# Nanobody designs against ribosomal protein bS16

The target is small ribosomal subunit protein bS16 from Acidobacteriota, and the binder is a 126-residue nanobody. Every structure and binding outcome here is computed, and none is measured.

Target sequence: MLAIRLARQGTSKKPFYRVLLLEKSSARNGRSLEILGTYNPVPNPALIDLNVERIEYWRSHGAQVSDTVANLLRRVKERATAAPAA

Starting nanobody: QVQLVESGGGLVQAGGSLRLSCAVSGRTDDIPIYGWFRQAPGKEREFVAGIFVHSGKTYVADSAKGRFTISRDNAKNSVYLQMDSLKPEDTALYYCAASLSLVPLEDLSTSDIDYWGQGTQVTVSS

Here is the predicted structure of the unmutated complex.
């Protein structure tokens, strides 16, 4: 069973997260299958760098997307629909 | 270990174009940001352009906005800087850069860079 979820990276003063494709039976620190993005909550607005196409591909093929990653996808898509205002 | 090797520099007349390439090798999985910096004689190394690896979003410094474009080819593991409408003040040693830190591209500075290439010279004659 494949899952897409966050994993913490960086230091306690400069934390950020990776968005990882994982096998659910693996331990939290198990080997990731693919890196799908990064997230840094500290900046305002928060820094979200996602490979949306690749995440949606895995979701459509049965990967379970965590609530946290689903929220990041929604926020990125909302920002994308606002970008053409220039 | 990550290695960055720049190419594509040279002599070009003002108004001309050049495309810089940066071949990236090694353990690249942990790199969220690539960029280009430049250093003119007697000046500090300054940010030129940056790119987020996963979305492909970019940012270009004001001095080069509208003239330079950063891009990345994941299949070739390469980063590019297309430089158009070159001016003599663009003369500098250009460095490919990689950051293990995830910061906004508009705030990217030399202190954020973990890996540097050796640089490629761009000389723009008037």
């Amino acid at each position: 069973m494949l899952a897409i979820r966050l994993a913490r990276q960086g230091t306690s003063k400069k934390p950020f997260y990776r968005v990882l494709l994982l096998e659910k039976s693996s331990a939290r620190n198990g080997r990731s299958l693919e890196i799908l993005g990064t997230y840094n909550p500290v900046p305002n607005p928060a820094l979200i760098d996602l490979n949306v196409e690749r995440i949606e591909y895995w979701r459509s093929h049965g990967a379970q997307v965590s609530d946290t990653v689903a929220n990041l996808l929604r926020r990125v898509k909302e920002r994308a629909t606002a970008a053409p205002a220039a | 270990q990550v290695q960055l090797v720049e190419s594509g520099g040279g002599l070009v007349q003002a108004g001309g174009s050049l495309r810089l390439s940066c071949a990236v090798s090694g353990r690249t999985d942990d790199i969220p940001i690539y960029g280009w910096f430049r250093q003119a004689p007697g000046k500090e190394r300054e940010f030129v352009a940056g790119i987020f690896v996963h979305s492909g979003k970019t940012y270009v410094a004001d001095s080069a906005k509208g003239r330079f474009t950063i891009s990345r080819d994941n299949a070739k593991n390469s980063v590019y800087l297309q430089m158009d409408s070159l001016k003599p003040e663009d003369t500098a040693l250009y460095y490919c850069a990689a950051s293990l830190s995830l910061v906004p591209l508009e705030d990217l500075s030399t202190s954020d860079i973990d890996y540097w290439g050796q640089g490629t010279q761009v000389t723009v004659s008037s």

Numbering runs sequentially along each chain, without an antibody scheme. In the starting model, CDR1 residue Asp30 forms a salt bridge with target Arg18. In CDR2, Phe52, His54 and Ser55 gather around the target strand carrying Asp49. In CDR3, Leu102 lies across target Phe16, Thr38, Tyr39, Asn40 and Leu47, while Pro104 rests against target Pro43 and Leu47.

Each design mutates the reference, meaning the best design so far, and is compared with it.

## Design 1: L102Y

L102Y in CDR3 ranks far lower than the start. Leu102 covers the target patch between Phe16 and Leu47 and hydrogen-bonds through its backbone to Asn40. With tyrosine, the nanobody has no reliable placement. The hydroxyl may be hard to accommodate against this partly nonpolar surface.

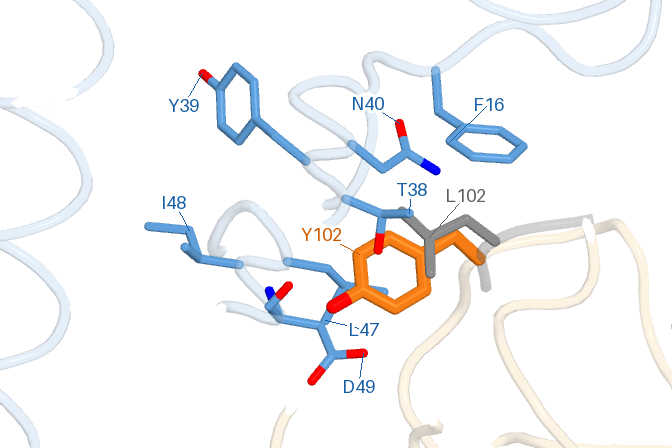
L102Y beside target Phe16, Thr38, Asn40 and Leu47, with the old side chain gray, the new one orange and target residues blue. Throughout, dashed lines are the polar contacts of just the one model drawn; a bond that most other predictions lack is treated as absent in the text.

## Design 2: D30P

With D30P in CDR1, computed binding goes down. The salt bridge to target Arg18 gives way to a nonpolar contact between Pro30 and target Ile35. Proline both removes the charge and restricts the backbone, and either could account for the cost.

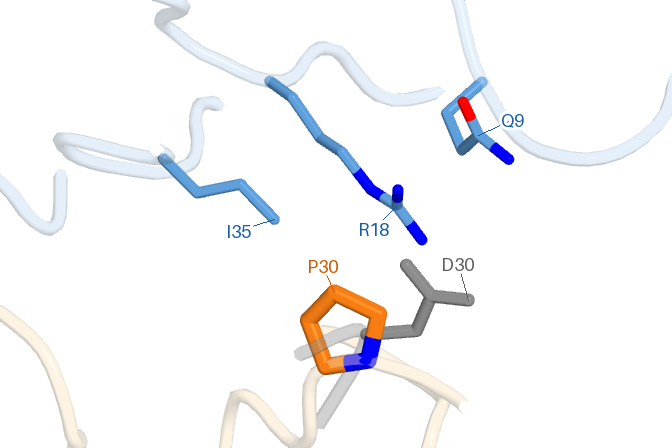
D30P with target Gln9, Arg18 and Ile35.

## Design 3: F52W/S55D

The CDR2 pair F52W/S55D is strongly disfavored by the calculation. In the reference, Phe52 leans on target Leu47 and Asp49, and Ser55 hydrogen-bonds to Asp49. The mutant's position is uncertain. Tryptophan adds bulk and aspartate brings like charges together, but this design cannot separate those effects.

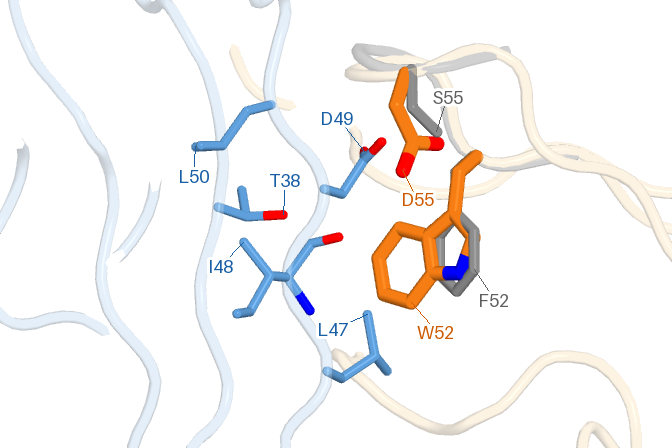
F52W/S55D laid onto the reference pose, with target Thr38 and Leu47 through Leu50.

## Design 4: F52D

F52D is predicted to bind much worse. The ring that covers target Leu47 and Asp49 becomes a short carboxylate, and no dependable complex emerges. Aspartate probably offers the leucine little nonpolar surface while repelling Asp49.

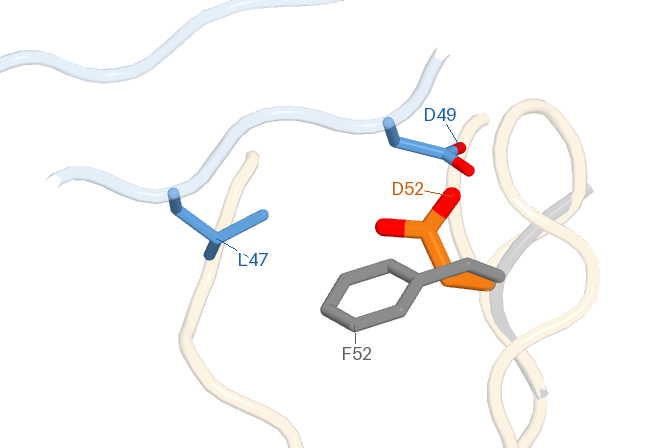
F52D superimposed on the reference pose beside target Leu47 and Asp49.

## Design 5: F52E

F52E also ranks far lower, with no settled binding mode. Glutamate reaches one carbon farther than aspartate, yet still puts a negative charge where the ring meets target Leu47 and Asp49. Extra length apparently does not relieve that mismatch.

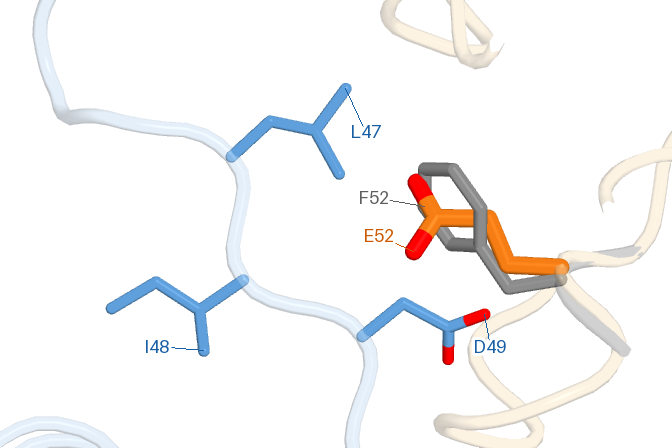
F52E overlaid on the reference pose, with target Leu47, Ile48 and Asp49.

## Design 6: F52H

F52H makes a much poorer predicted binder, and the model cannot place it with confidence. Histidine keeps a flat ring, but a smaller and more polar one. The contact with target Leu47 seems to depend on nonpolar character more than on ring shape alone.

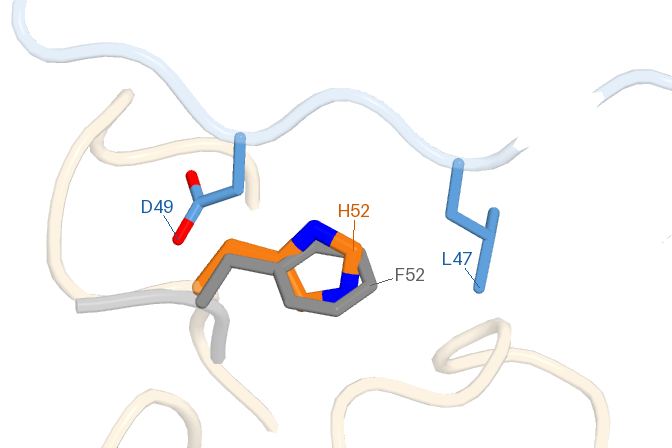
F52H next to target Leu47 and Asp49.

## Design 7: P104Y

P104Y in CDR3 ranks higher. Tyr104 keeps the proline's contacts with target Pro43 and Leu47 and adds hydrogen bonds to the backbone of target Pro45 and Ala46. Tyrosine plausibly suits this loop because its ring meets nonpolar side chains while its hydroxyl can reach exposed backbone groups. This design becomes the reference.

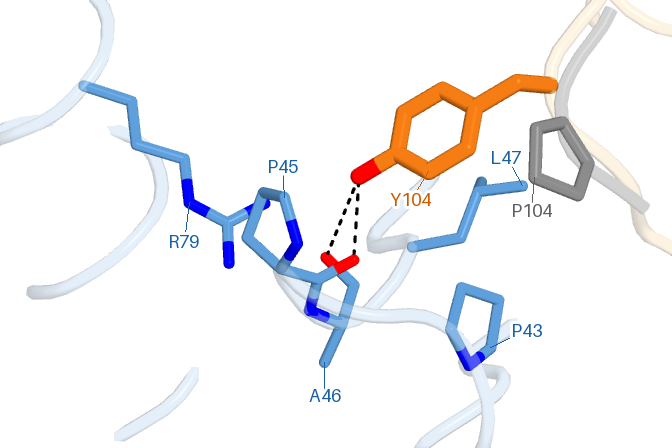
P104Y with target Pro43, Pro45, Ala46, Leu47 and Arg79.

## Design 8: H54F

H54F in CDR2 leaves computed binding about the same. Like histidine, Phe54 lies against target Ile35, Leu36, Gly37, Asp49 and Leu50 and makes a backbone hydrogen bond to Asp49. It also reaches Thr38, to no evident benefit. The histidine's ring nitrogens therefore seem dispensable, but the reference keeps His54.

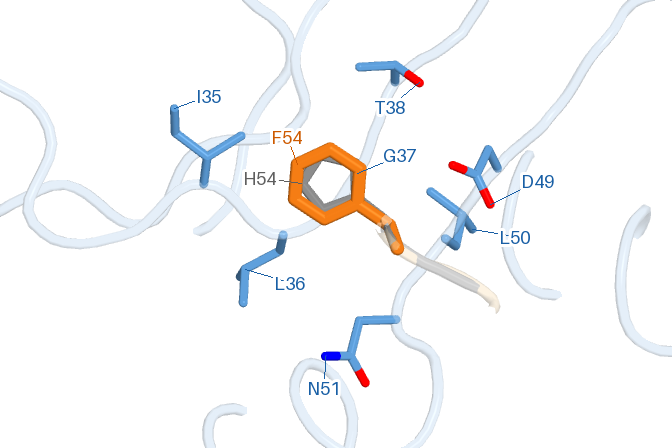
H54F alongside target Ile35 through Thr38 and Asp49 through Asn51.

## Design 9: L102R

Computed binding drops sharply with L102R. The leucine's seat among target Phe16, Tyr39 and Leu47 gives way to an unresolved arrangement. A long, charged side chain is likely costly to strip of water and bury here.

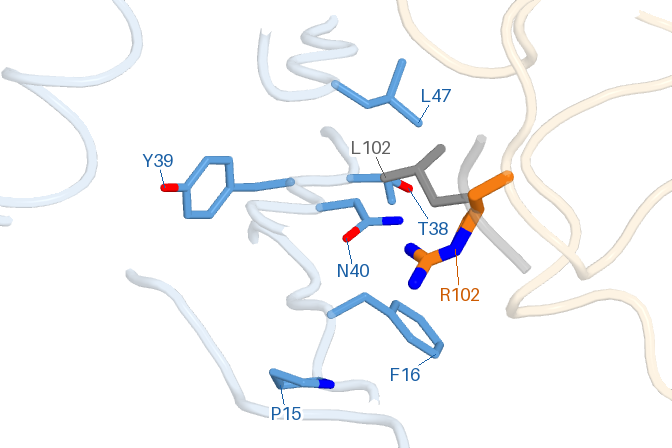
L102R near target Pro15, Phe16, Thr38, Tyr39, Asn40 and Leu47.

## Design 10: S55V

The calculation heavily disfavors S55V and finds no trustworthy complex. Ser55 hydrogen-bonds to target Asp49 through both its backbone and its side chain. Valine has no hydroxyl to offer the carboxylate, and its branching may crowd the CDR2 loop.

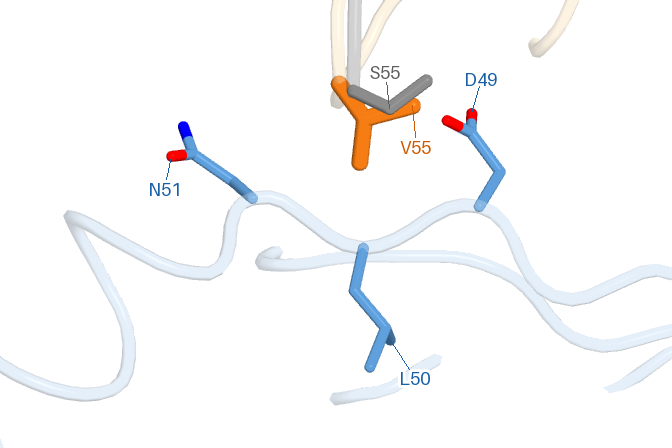
S55V placed on the reference pose, with target Asp49, Leu50 and Asn51.

## Design 11: F52Y

F52Y ranks about level with the reference. Tyr52 meets target Leu47 and Asp49 just as phenylalanine does, and its hydroxyl gains no hydrogen bond to the target. The shared six-membered ring appears to do the work. Phe52 stays.

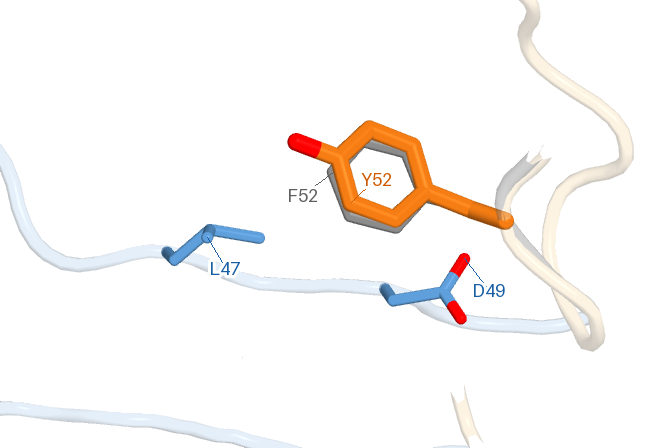
F52Y against target Leu47 and Asp49.

## Design 12: F52A/L102M

F52A/L102M is predicted to bind worse. Ala52 loses target Leu47 and only grazes Asp49. Met102 keeps Thr38, Asn40, Leu47 and the backbone hydrogen bond, and reaches Asp49, but gives up Phe16 and Tyr39. Reduced nonpolar coverage could explain the decline, though neither mutation is tested alone. The complex does remain defined, suggesting that a small neutral residue at 52 is less disruptive than a charged one.

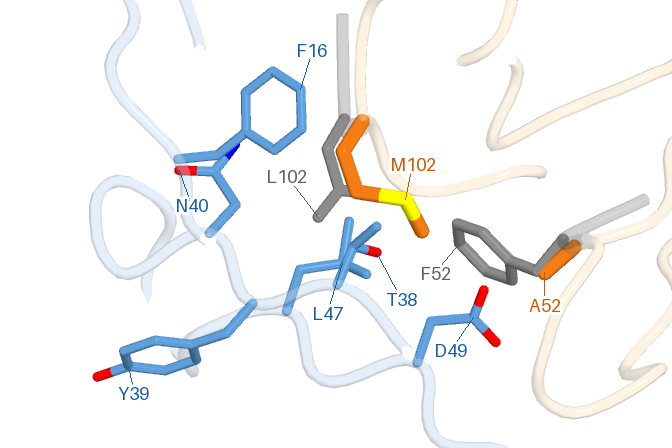
F52A/L102M with target Phe16, Thr38, Tyr39, Asn40, Leu47 and Asp49.

## Design 13: F52K

F52K ranks far below the reference. Lysine could in principle pair with target Asp49, but the model gives no convincing placement. Since acidic residues fare badly too, this position beside target Leu47 appears to resist charge of either sign.

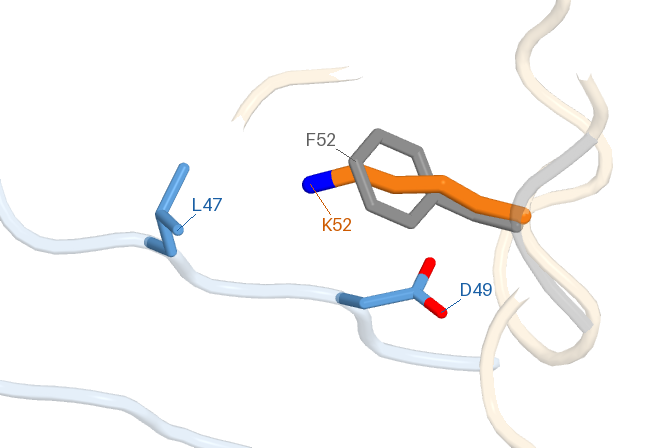
F52K beside target Leu47 and Asp49.

## Design 14: L102E

L102E is a far poorer predicted binder, with no well-defined interface. Glutamate would bring a carboxylate onto the surface that leucine shares with target Phe16 and Leu47. As with arginine, burying a charge is the likely difficulty.

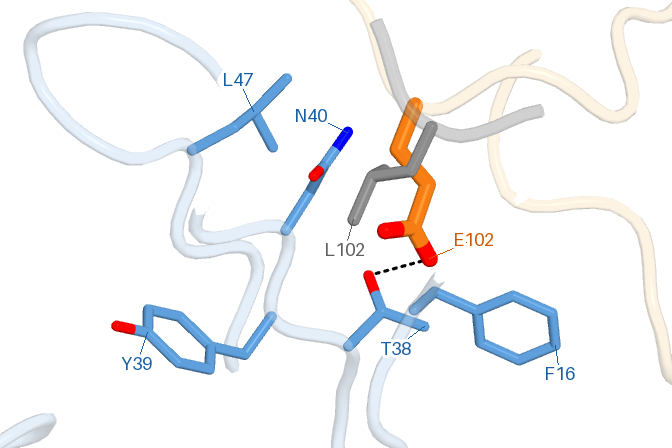
L102E among target Phe16, Thr38, Tyr39, Asn40 and Leu47.

## Design 15: S55R

With S55R, computed binding falls steeply. The serine's hydrogen bonds to target Asp49 give way to an uncertain docking, even though arginine complements that residue's charge. The site may need a short hydrogen-bond donor in a precise position, which a long side chain cannot supply.

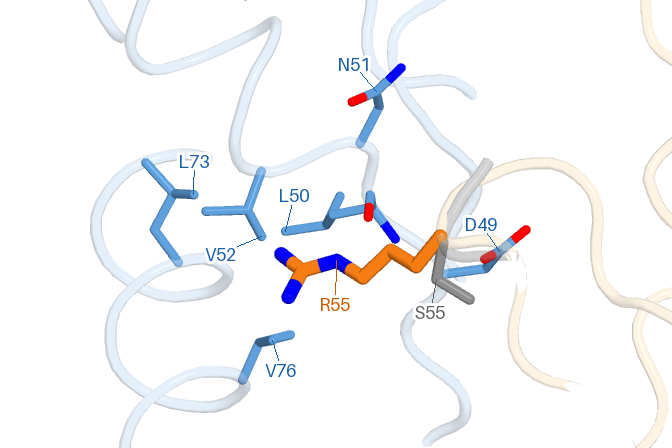
S55R laid onto the reference pose, with target Asp49 through Val52, Leu73 and Val76.

## Design 16: H54L

H54L is strongly disfavored by the calculation, and the nanobody finds no reliable seat. Histidine and phenylalanine both lie between the target's Ile35 to Gly37 stretch and Leu50. Leucine is nonpolar but branched, so a flat ring may be what fits against the bare backbone at Gly37.

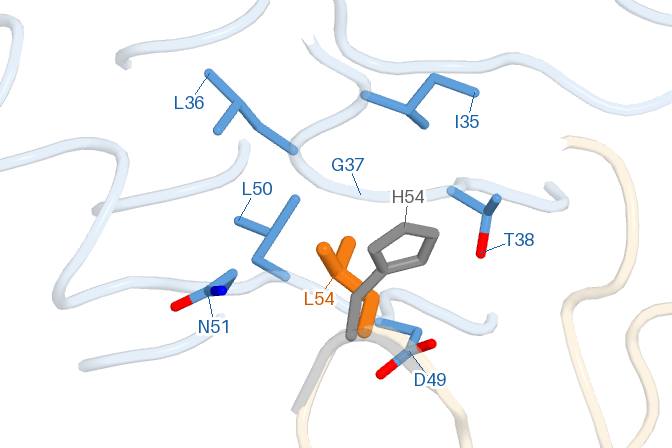
H54L superimposed on the reference pose, with target Ile35 through Thr38 and Asp49 through Asn51.

## Design 17: L102F/D114T

The CDR3 pair L102F/D114T is predicted to bind better. Phe102 retains all the leucine's contacts, including the backbone hydrogen bond to target Asn40, and extends to target Ile48 and Asp49. Position 114 has no persistent target contact before or after, and Tyr104 loses its hydrogen bond to target Ala46.

Broader coverage by Phe102 is a plausible cause, but the two mutations are not separated. The contrast with L102Y hints that the patch accepts a ring provided it carries no hydroxyl. Both mutations enter the reference.

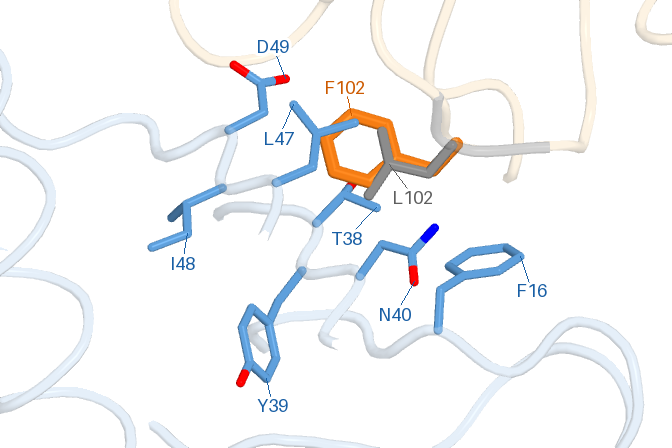
L102F with target Phe16, Thr38 through Asn40 and Leu47 through Asp49.

## Design 18: I31P

Computed binding goes up with I31P in CDR1. Neither isoleucine nor proline holds a lasting target contact here, but neighboring Asp30 loses its salt bridge to target Arg18 and comes to rest against target Ile35.

The contacts do not explain the gain, though proline may steady a useful loop shape. D30P makes a similar trade and ranks lower, so the lost salt bridge alone may not explain that earlier result. I31P is carried forward.

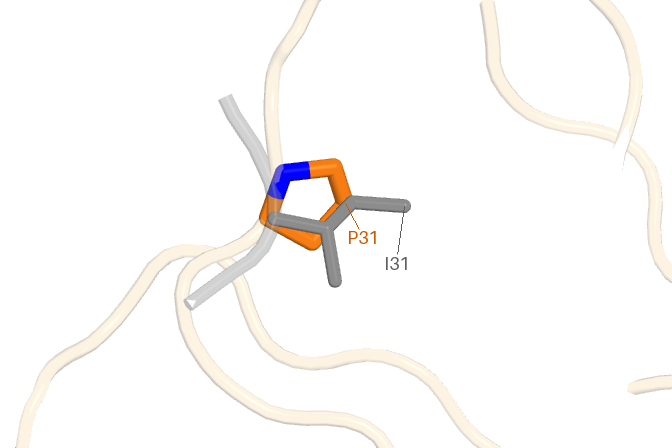
I31P, with no target residue close enough to be drawn.

## Design 19: S55D

S55D ranks much lower and yields no dependable complex. It replaces the hydroxyl bonded to target Asp49 with a carboxylate that probably repels it. This mutation could by itself account for the result of F52W/S55D, so the effect of Trp52 remains unknown.

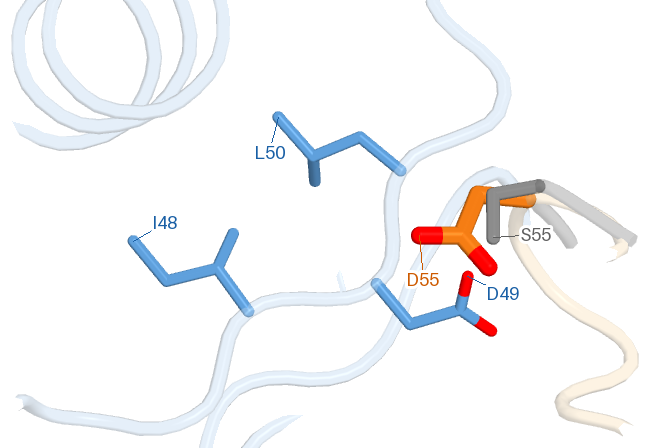
S55D overlaid on the reference pose, with target Ile48, Asp49 and Leu50.

## The best design and what the target wants

The best design overall is design 18, carrying I31P/L102F/P104Y/D114T. It ranks far higher than the start, and its interface is predicted with confidence.

Final nanobody: QVQLVESGGGLVQAGGSLRLSCAVSGRTDDPPIYGWFRQAPGKEREFVAGIFVHSGKTYVADSAKGRFTISRDNAKNSVYLQMDSLKPEDTALYYCAASLSFVYLEDLSTSDITYWGQGTQVTVSS

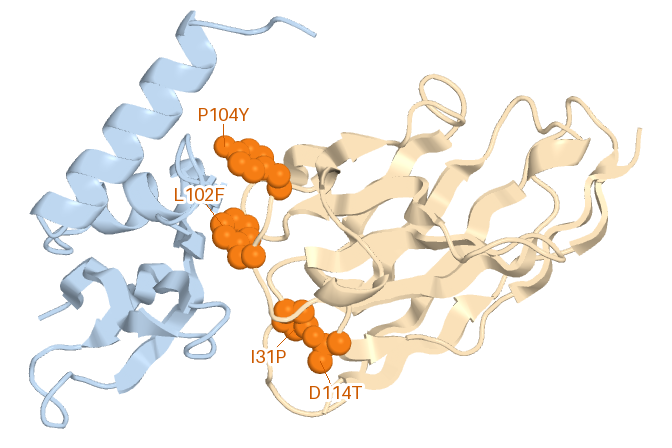
The final complex, with the target pale blue, the nanobody pale orange and side chains that differ from the start as orange spheres.

The predictions favor a binder that covers target Leu47 with nonpolar side chains and surrounds target Asp49 with hydrogen bonds, here from the backbones of Val53, His54 and Ser55 and from the Ser55 hydroxyl.

In CDR2, they favor phenylalanine or tyrosine at 52, a flat ring such as histidine or phenylalanine at 54, and serine at 55. Charged residues or histidine at 52, leucine at 54, and valine, arginine or aspartate at 55 are strongly disfavored. Placing a positive charge near target Asp49 brings no predicted reward at either position tried.

In CDR3, position 102 calls for a nonpolar side chain spanning target Phe16 to Leu47. Leucine serves, and phenylalanine, tested only with D114T, appears in the best design, whereas tyrosine, arginine and glutamate are choices to avoid. At 104 the calculation favors tyrosine, which lies against target Pro43 and Leu47 and hydrogen-bonds to the Pro45 backbone.

In the final CDR1, the backbones of Asp29 and Asp30 hydrogen-bond to target Arg18, Asp30 touches target Ile35, and Pro32 meets target Thr38. The predictions favor proline at 31, where it may shape the loop, and disfavor it at 30.